Fitting a nanobody to Cas2

How can one small binder satisfy exposed aromatic rings, bare backbone and charges of both signs at once? That is the problem posed by this site on Cas2, a CRISPR-associated endoribonuclease from Actinomycetes, where helices carrying acidic and basic side chains lie beside a partly greasy loop. Every structure and binding effect described here is computed rather than measured.

Target sequence: MALTIVAAYDVSDDSRRARLAALLQTCGDRIQLSVFVLTLGDDELDELQARALSIIDPEEDSLYLFRQCGGCWEAARCIGQAYPPTQEYFWAVL

Starting nanobody: QVQLVESGGGLVQAGGSLRLSCVVSGSTDNASSLGWYRQAPGKQRELVAAIMSRGSPFYVDSVKGRFTISKDNAKKTVYLQMNSLKPEDTADYFCNLVENEGRVRFVWGQGTQVTVSS

This is the structural model for those sequences.
């Protein structure tokens, strides 16, 4: 069963931070400067975690992966410039 | 059943160029991104470049200015143009497609070897 994952990180090194952000952007949506939302099953979450571990420095960096139940996520409130992520097509045609 | 076929690897001298291709077949309406990863012997697989549905492409610092990722929507193909190649670029290069149809799915190609001789 796939769940919404809220990924939040604190990475001070510019190179490691850019690599982690790029990884998350390939499979999710940025909702804050260092916060992404992804929808993953257990296998994909394990693979994402393994890829992230190859990037971060465990003595300096932190990454949280919060699993959200569907109803809890659907009840989220968006305030100010916050809005739910929207999907765009990769193979766009004119 | 989405499949990826990489091509364009080979042996090239330092300073040379290669163009890698990743041809995507099967359902592609659900694609959200494609990334090129590389893995040198004894090292972990690293993301080299990625192209997403929105935003600018990503490049790892060691390849910025030398590599260019692009896509051809009609051919459902993503390219990695590699210029000014260095021996440290020697690796197996893999494309990774991310599909998102209610949930994320990762699809990997089998890889294409790039060897850069000094």

Numbering runs sequentially along each chain, not by an antibody scheme. At the start, the binder's CDR1, CDR2 and framework surround target Phe90 and Trp91, CDR2 also lies along the helix bearing target Ala22 and Thr26, and CDR3 reaches target Cys27, Glu44 and Arg51. Each mutant is built on and compared with the reference, meaning the best design so far. Swaps always name binder positions.

1. Does A31T/I51P/R103I send binding up, down or nowhere? Result: Far down, by prediction. In the reference, binder Ala31 and Ile51 rest against target Phe90, while binder Arg103 touches target Ala2 and pairs with Glu44. The mutant cannot be placed reliably, so its contacts are unknown. Isoleucine cannot form the salt bridge and proline may distort CDR2, but no single swap can be blamed.

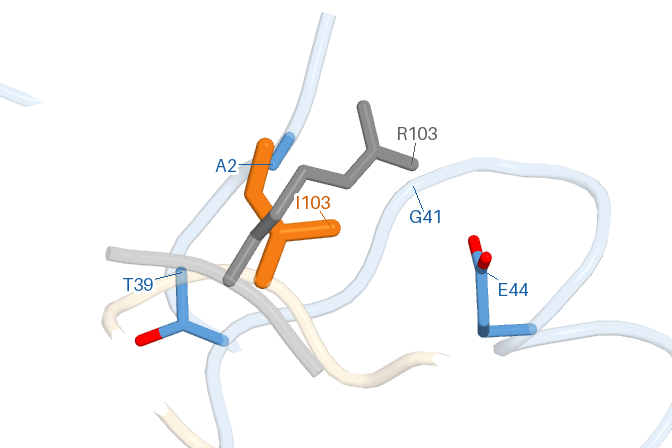
R103I is overlaid on the reference pose near target Ala2 and Glu44, with the old side chain gray, the new one orange and target residues blue. In every panel, a dashed line is a polar contact in that particular model; only those that persist from model to model count as bonds in the text.

2. Claim: N30T/A31T/G102L binds better than the reference. Agree or disagree? Result: Disagree; predicted binding is much worse. Binder Asn30 has no steady partner, Ala31 meets target Phe90, and binder Gly102 only grazes target Thr39. No dependable pose emerges, and these sparse contacts explain little. Crowding at position 31 or the loss of glycine's flexibility might contribute.

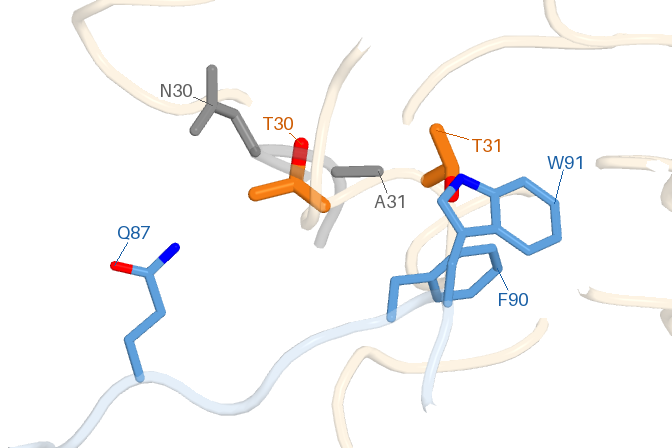
A31T and N30T are overlaid on the reference pose beside target Gln87, Phe90 and Trp91.

3. Does M52F/R54K/N96S improve recognition of the target? Result: No, predicted recognition worsens sharply. In the reference, binder Met52 lies on target Gln25 and Thr26, binder Arg54 bonds to target Thr86 and Glu88, and binder Asn96 hydrogen-bonds to target Arg51. The mutant's placement is uncertain. Serine may be too short to reach that arginine, though the swaps are not tested separately.

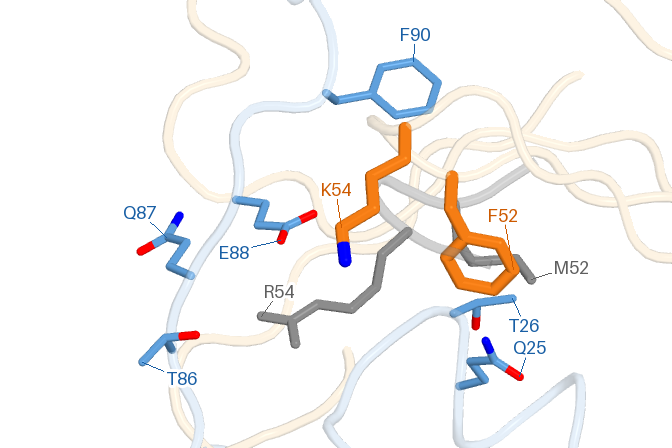
M52F and R54K are overlaid on the reference pose near target Gln25, Thr26, Thr86 and Glu88.

4. Up, down or flat: how does S32Y/R54K/R105K affect binding? Result: Up, by prediction, and this mutant becomes the reference. Binder Ser32 hardly reaches the target, whereas Tyr32 covers target Thr26, Cys27 and Gly28 and hydrogen-bonds to Asp29 and the Gly28 backbone. Binder Lys54 gives up arginine's bonds to target Thr86 and moves its salt bridge from target Glu88 to Asp29. Binder Lys105 keeps the pairing with target Glu44, and the backbone of binder Thr28 gains a hydrogen bond to target Trp91. A tyrosine filling unused space is a plausible cause, but the three swaps share the credit.

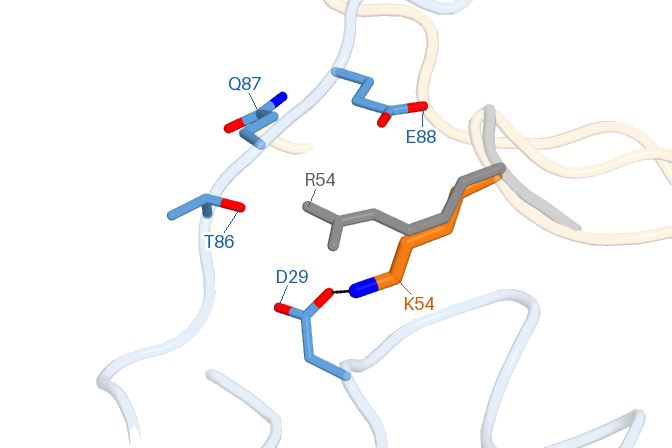
R54K is shown with target Asp29, Thr86, Gln87 and Glu88.

5. Claim: Y32S/K54S/R103I makes a better binder. Agree or disagree? Result: Disagree; it is predicted to bind far worse. The swaps remove the binder's ring over target Thr26 to Gly28, along with the positive charges that pair with target Asp29 and Glu44. No trustworthy pose remains, perhaps because several separate footholds go at once.

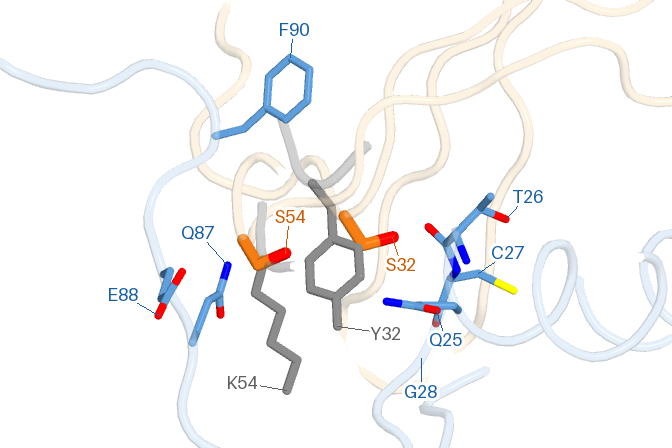
Y32S and K54S are overlaid on the reference pose near target Thr26, Cys27, Gly28 and Glu88.

6. Does A31T/S53T/F58L confer better recognition? Result: No, modelled recognition is much poorer. In the reference, binder Ala31 touches target Phe90 and Trp91, binder Ser53 bonds to the backbone of target Glu88, and binder Phe58 spans target Ala18, Arg19 and Ala22. The new contacts are unresolved. Branched threonines may crowd tight spots, and leucine may cover the helix less well than a flat ring.

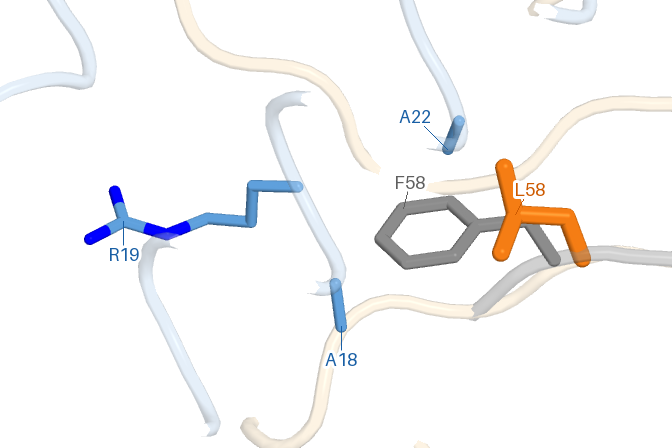
F58L is overlaid on the reference pose against target Ala18, Arg19 and Ala22.

7. Is binding up, down or flat with T28H/S33G/G102R? Result: Steeply down in the prediction. Binder Thr28 bonds to target Trp91 through its backbone, binder Ser33 sits on target Thr26 and bonds to its backbone, and binder Gly102 brushes target Thr39. The mutant has no reliable placement. Losing the serine side chain could loosen CDR1, while arginine may not suit the loop shape that glycine allows.

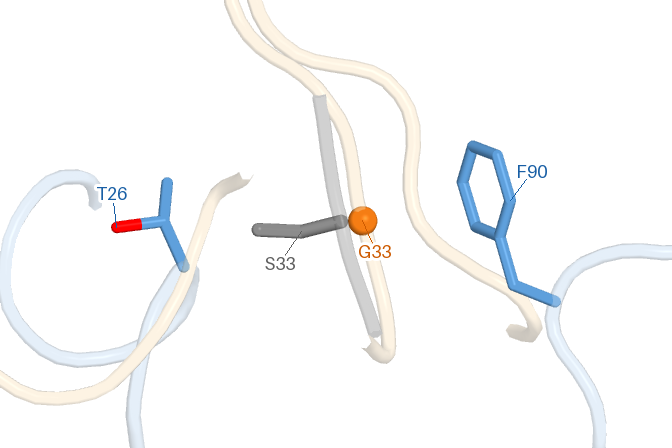
S33G is overlaid on the reference pose beside target Thr26 and Phe90.

8. Claim: S53A/K105Y/F106I outbinds the reference. Agree or disagree? Result: Disagree; computed binding is far weaker. Alanine lacks the hydroxyl that binder Ser53 offers the target Glu88 backbone, and tyrosine lacks the charge that pairs with target Glu44. Isoleucine replaces a ring lying across target Cys27, Glu44, Glu47 and Arg51. Any of these losses could matter, and there is no credible pose to tell them apart.

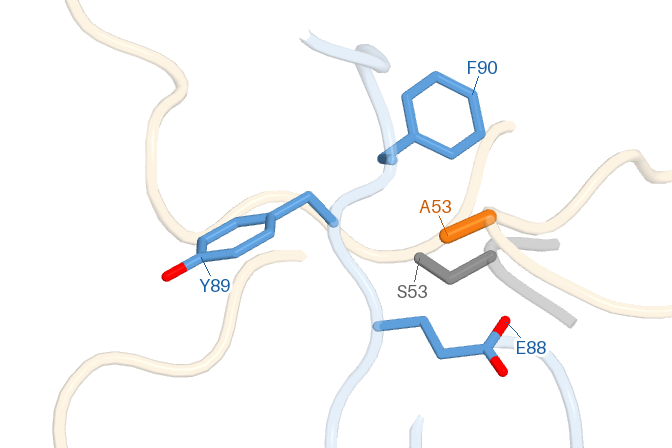
S53A is overlaid on the reference pose near target Glu88, Tyr89 and Phe90.

9. Does R103K/V104L/K105R improve recognition? Result: No, predicted recognition falls greatly. Binder Lys103 still touches target Ala2 but loses the salt bridge to Glu44, which binder Arg105 now only skims. Binder Leu104 stays against target Cys27 and Leu40 but loses the backbone pairing with Thr39. Binder Phe106 gains contact with target Leu40, while binder Thr28 and Val98 let go of target Trp91 and Thr26, respectively. Even conservative swaps, it seems, can upset the alignment of CDR3.

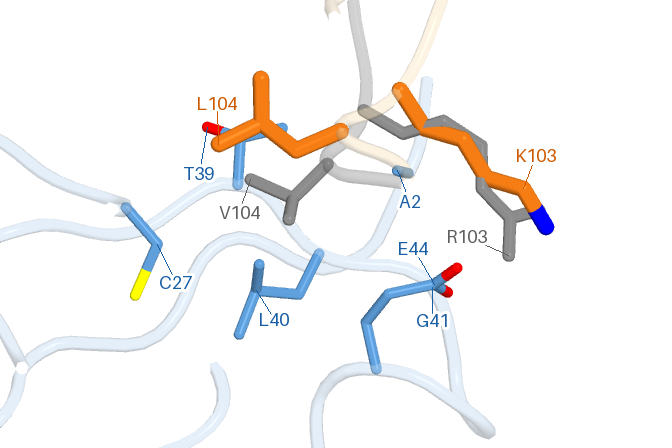
V104L and R103K are shown with target Ala2, Cys27, Thr39, Leu40 and Glu44.

10. Up, down or flat: what does Y32H/S33D/N100R do to binding? Result: Down, by a large predicted margin. Binder Tyr32 and Ser33 hold the target stretch from Thr26 to Asp29, while binder Asn100 only just reaches target Gln87. The mutant's pose is unsettled. Histidine may fall short of tyrosine's hydrogen bonds, and aspartate would plausibly be costly to bury against the target backbone.

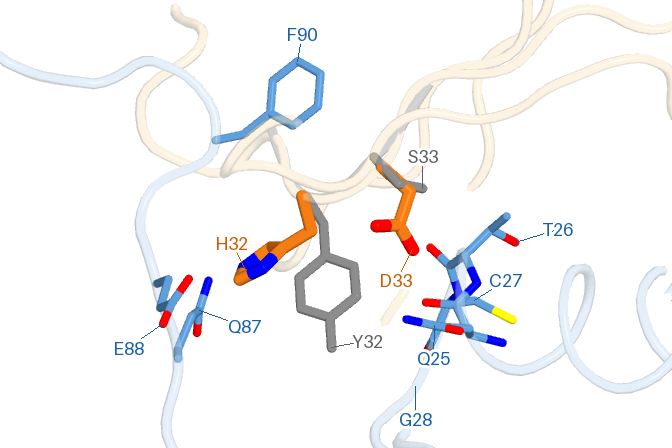
Y32H and S33D are overlaid on the reference pose near target Thr26, Cys27, Gly28 and Phe90.

11. Claim: Y32R/S53W/F106I is the better binder. Agree or disagree? Result: Disagree; it is expected to bind much worse. The binder loses both rings that touch target Cys27, and bulky tryptophan replaces the small serine beside the target Glu88 backbone. Lost packing and crowding are reasonable guesses, but the model finds no convincing arrangement to confirm them.

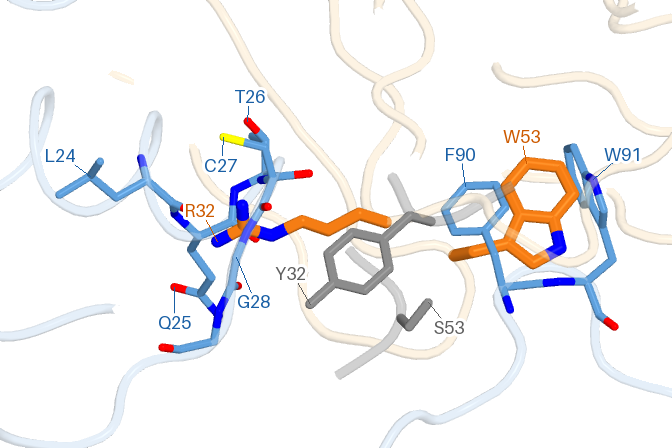
Y32R and S53W are overlaid on the reference pose near target Thr26, Cys27, Asp29, Phe90 and Trp91.

12. Does S53K/K54S/R103K confer improved recognition? Result: No, predicted recognition worsens. Binder Lys53 takes over the salt bridge to target Asp29 and bonds to the backbone of target Thr86 instead of Glu88, which binder Ser54 scarcely meets. Binder Lys103 keeps its pairing with target Glu44, but binder Lys105 loses its own. Binder Met52 adds contact with target Ala22. Moving the lysine along by one position apparently preserves a charge pair without making up for the other losses.

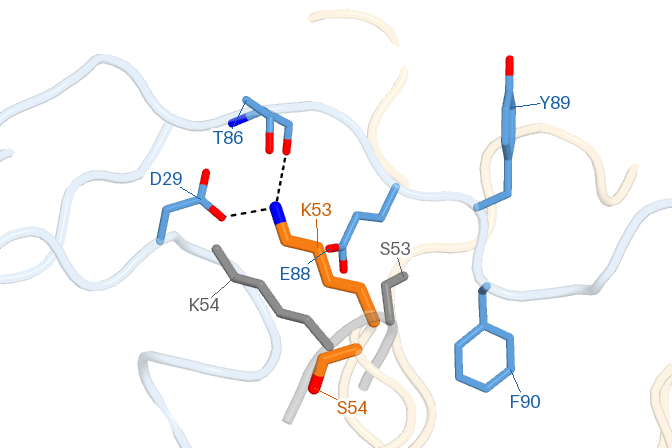
S53K and K54S are shown with target Asp29, Thr86 and Glu88.

13. Does binding go up, go down or stay flat with S33N/K54I/F58S? Result: It goes far down in the model. Asparagine enlarges the binder residue against target Thr26, isoleucine removes the charge facing target Asp29, and serine replaces the ring on target Ala18, Arg19 and Ala22. No firm pose is found, possibly because both packing and charge pairing suffer.

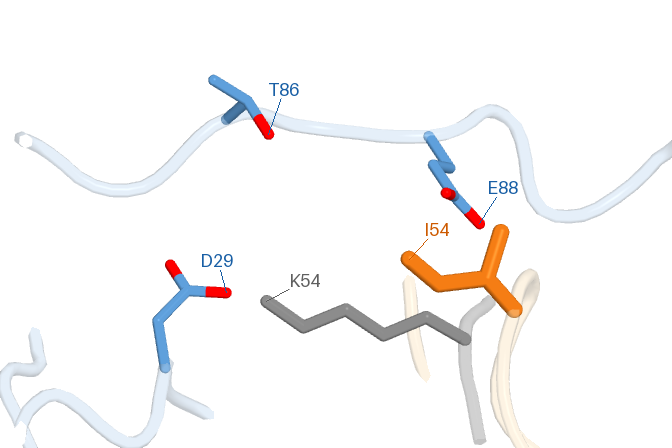
K54I is overlaid on the reference pose beside target Asp29, Thr86 and Glu88.

14. Claim: L34M/R103K/F106D binds more tightly. Agree or disagree? Result: Disagree; predicted binding drops heavily. Binder Leu34 makes only glancing contact with target Phe90, and lysine preserves the charge at binder position 103. Aspartate at 106, however, trades a broad ring for a negative charge next to target Glu44 and Glu47. Repulsion is a likely contributor, though the mutant's contacts cannot be determined.

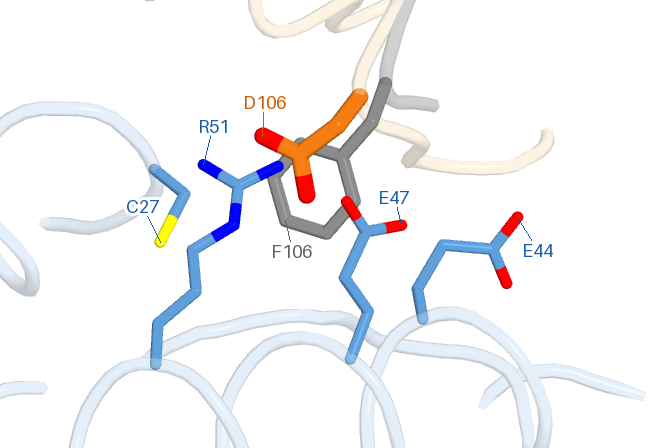
F106D is overlaid on the reference pose among target Cys27, Glu44, Glu47 and Arg51.

15. Does F58W/V98I/F106R improve recognition? Result: No, computed recognition is far worse. Binder Phe58 lies on the helix around target Ala22, and binder Val98 on target Thr26 and Cys27, so larger replacements may overfill these places. Arginine at 106 could attract the target's glutamates, but it sacrifices the ring and would neighbor target Arg51. Without a dependable pose, these remain inferences.

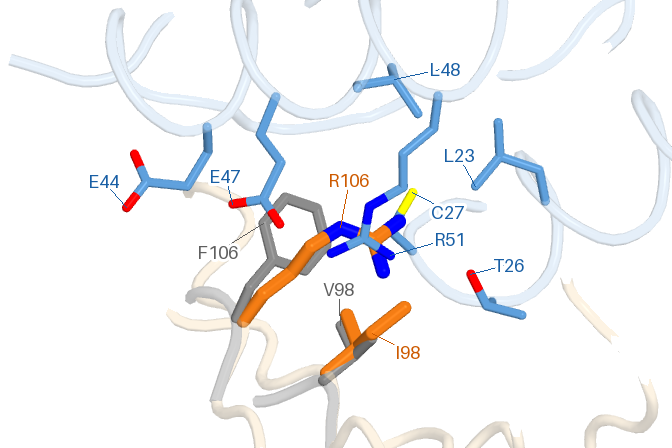
F106R and V98I are overlaid on the reference pose near target Thr26, Cys27, Glu44, Glu47 and Arg51.

16. Up, down or flat: how does M52F/N96D/V104I affect binding? Result: Up, by prediction, and all three swaps enter the reference. Binder Asp96 turns a hydrogen bond with target Arg51 into a salt bridge. Binder Phe52 keeps methionine's contacts with target Gln25 and Thr26, and binder Ile104 retains both the packing against target Cys27 and Leu40 and the backbone pairing with Thr39. Binder Trp108 loses its hydrogen bond to target Glu47. The new charge pair may help, and isoleucine, branched near the backbone like valine, may hold a strand shape better than the leucine of mutant 9. Neither effect is isolated.

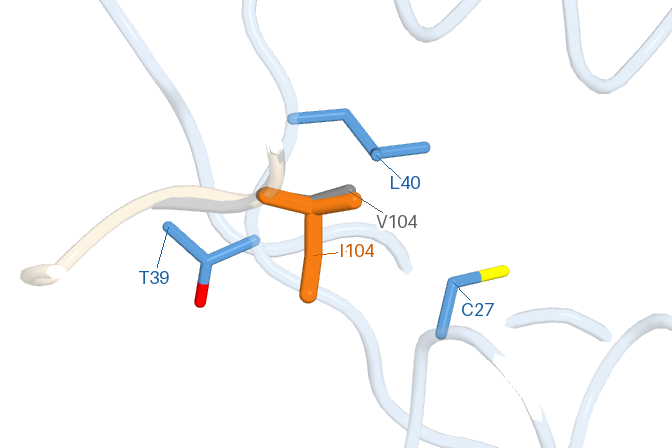
V104I is shown with target Cys27, Thr39 and Leu40.

17. Claim: D29T/F52I/G55F betters the reference. Agree or disagree? Result: Disagree; modelled binding is much weaker. Binder Ile52 still meets target Gln25 and Thr26, and binder Phe55 adds only a light touch on that glutamine. Binder position 29 shifts its faint contact from target Tyr89 to Trp91 and Ala92. Elsewhere, binder Val24 and Thr28 lose target Trp91, and binder Ala31 loses target Phe90. This looser hold on the aromatic loop may outweigh the hydrogen bonds gained from binder Arg45 and Trp108 to target Ser54 and Glu47.

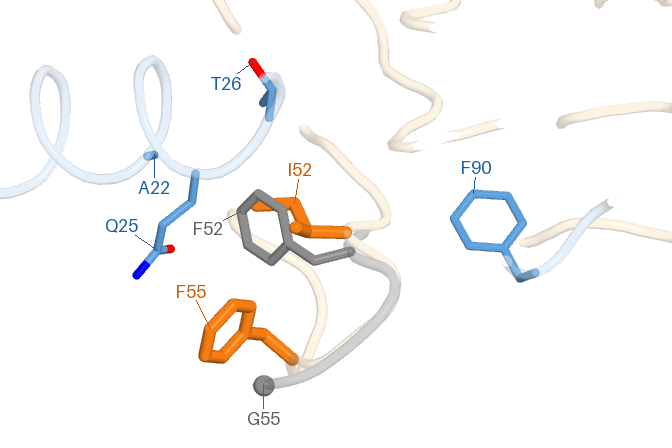
F52I and G55F are shown with target Ala22, Gln25, Thr26 and Phe90.

18. Does D29N/F58G/F106Q confer better recognition? Result: No, predicted recognition worsens greatly. The binder adopts a different pose, in which its Asn29 has no steady partner and its Gly58 and Gln106 merely graze target Thr26 and Ser54, respectively. Both phenylalanines lie across target helices in the reference, so their joint removal probably takes away supports for the original orientation.

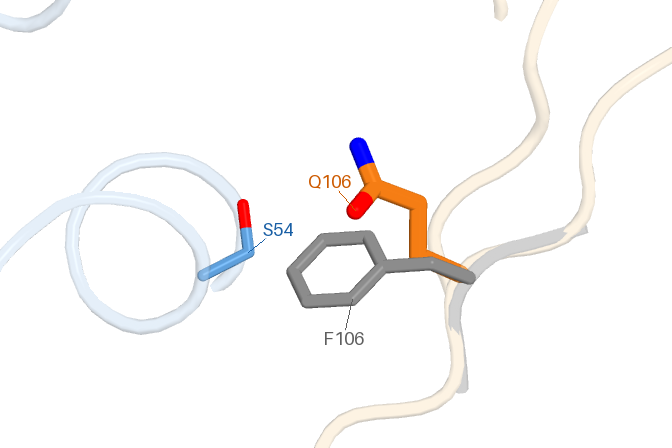
F106Q is shown near target Ser54, with the old binder overlaid on the new pose.

Which design comes out best? It is mutant 16, which carries S32Y/M52F/R54K/N96D/V104I/R105K relative to the start. It is predicted to bind better than the starting nanobody, and its interface is modelled with confidence.

Final sequence: QVQLVESGGGLVQAGGSLRLSCVVSGSTDNAYSLGWYRQAPGKQRELVAAIFSKGSPFYVDSVKGRFTISKDNAKKTVYLQMNSLKPEDTADYFCDLVENEGRIKFVWGQGTQVTVSS

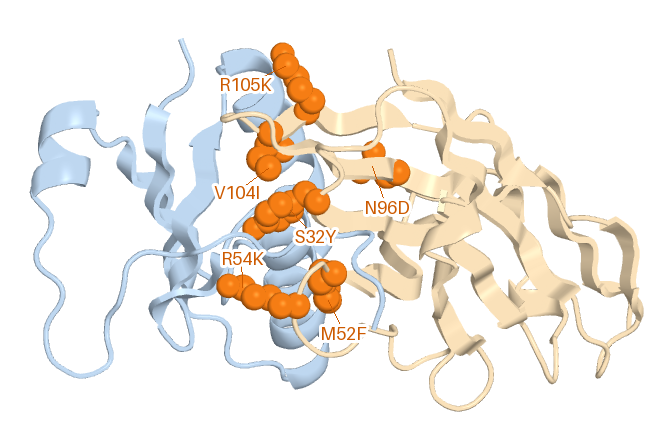
The whole final complex shows the target in pale blue and the binder in pale orange, with side chains that differ from the start as orange spheres.

What does this target want from a binder? Because the swaps come in threes, advice on any one position is an inference. The predictions favor aromatic cover on and beside the helices: binder Tyr32 over target Thr26 to Gly28 with a hydrogen bond to Asp29, binder Phe58 on target Ala18, Arg19 and Ala22, and binder Phe106 among target Cys27, Glu44, Glu47 and Arg51. Methionine or phenylalanine serves at binder position 52. They also favor keeping target Phe90 and Trp91 enclosed by binder Ala31, Ile51 and framework residues including Val24, Lys71 and Val78.

For polar contacts, the favored pattern is small serines at binder positions 33 and 53 to bond with the target backbone, lysine at 54 near target Glu88, aspartate at 96 opposite target Arg51, and arginine at 103 with lysine at 105 opposite target Glu44. Valine or isoleucine at 104 accompanies backbone pairing with target Thr39. The predictions disfavor combinations that replace the rings at 32, 58 or 106, enlarge the small residues at 31, 33 or 53, or break the salt bridges to target Glu44.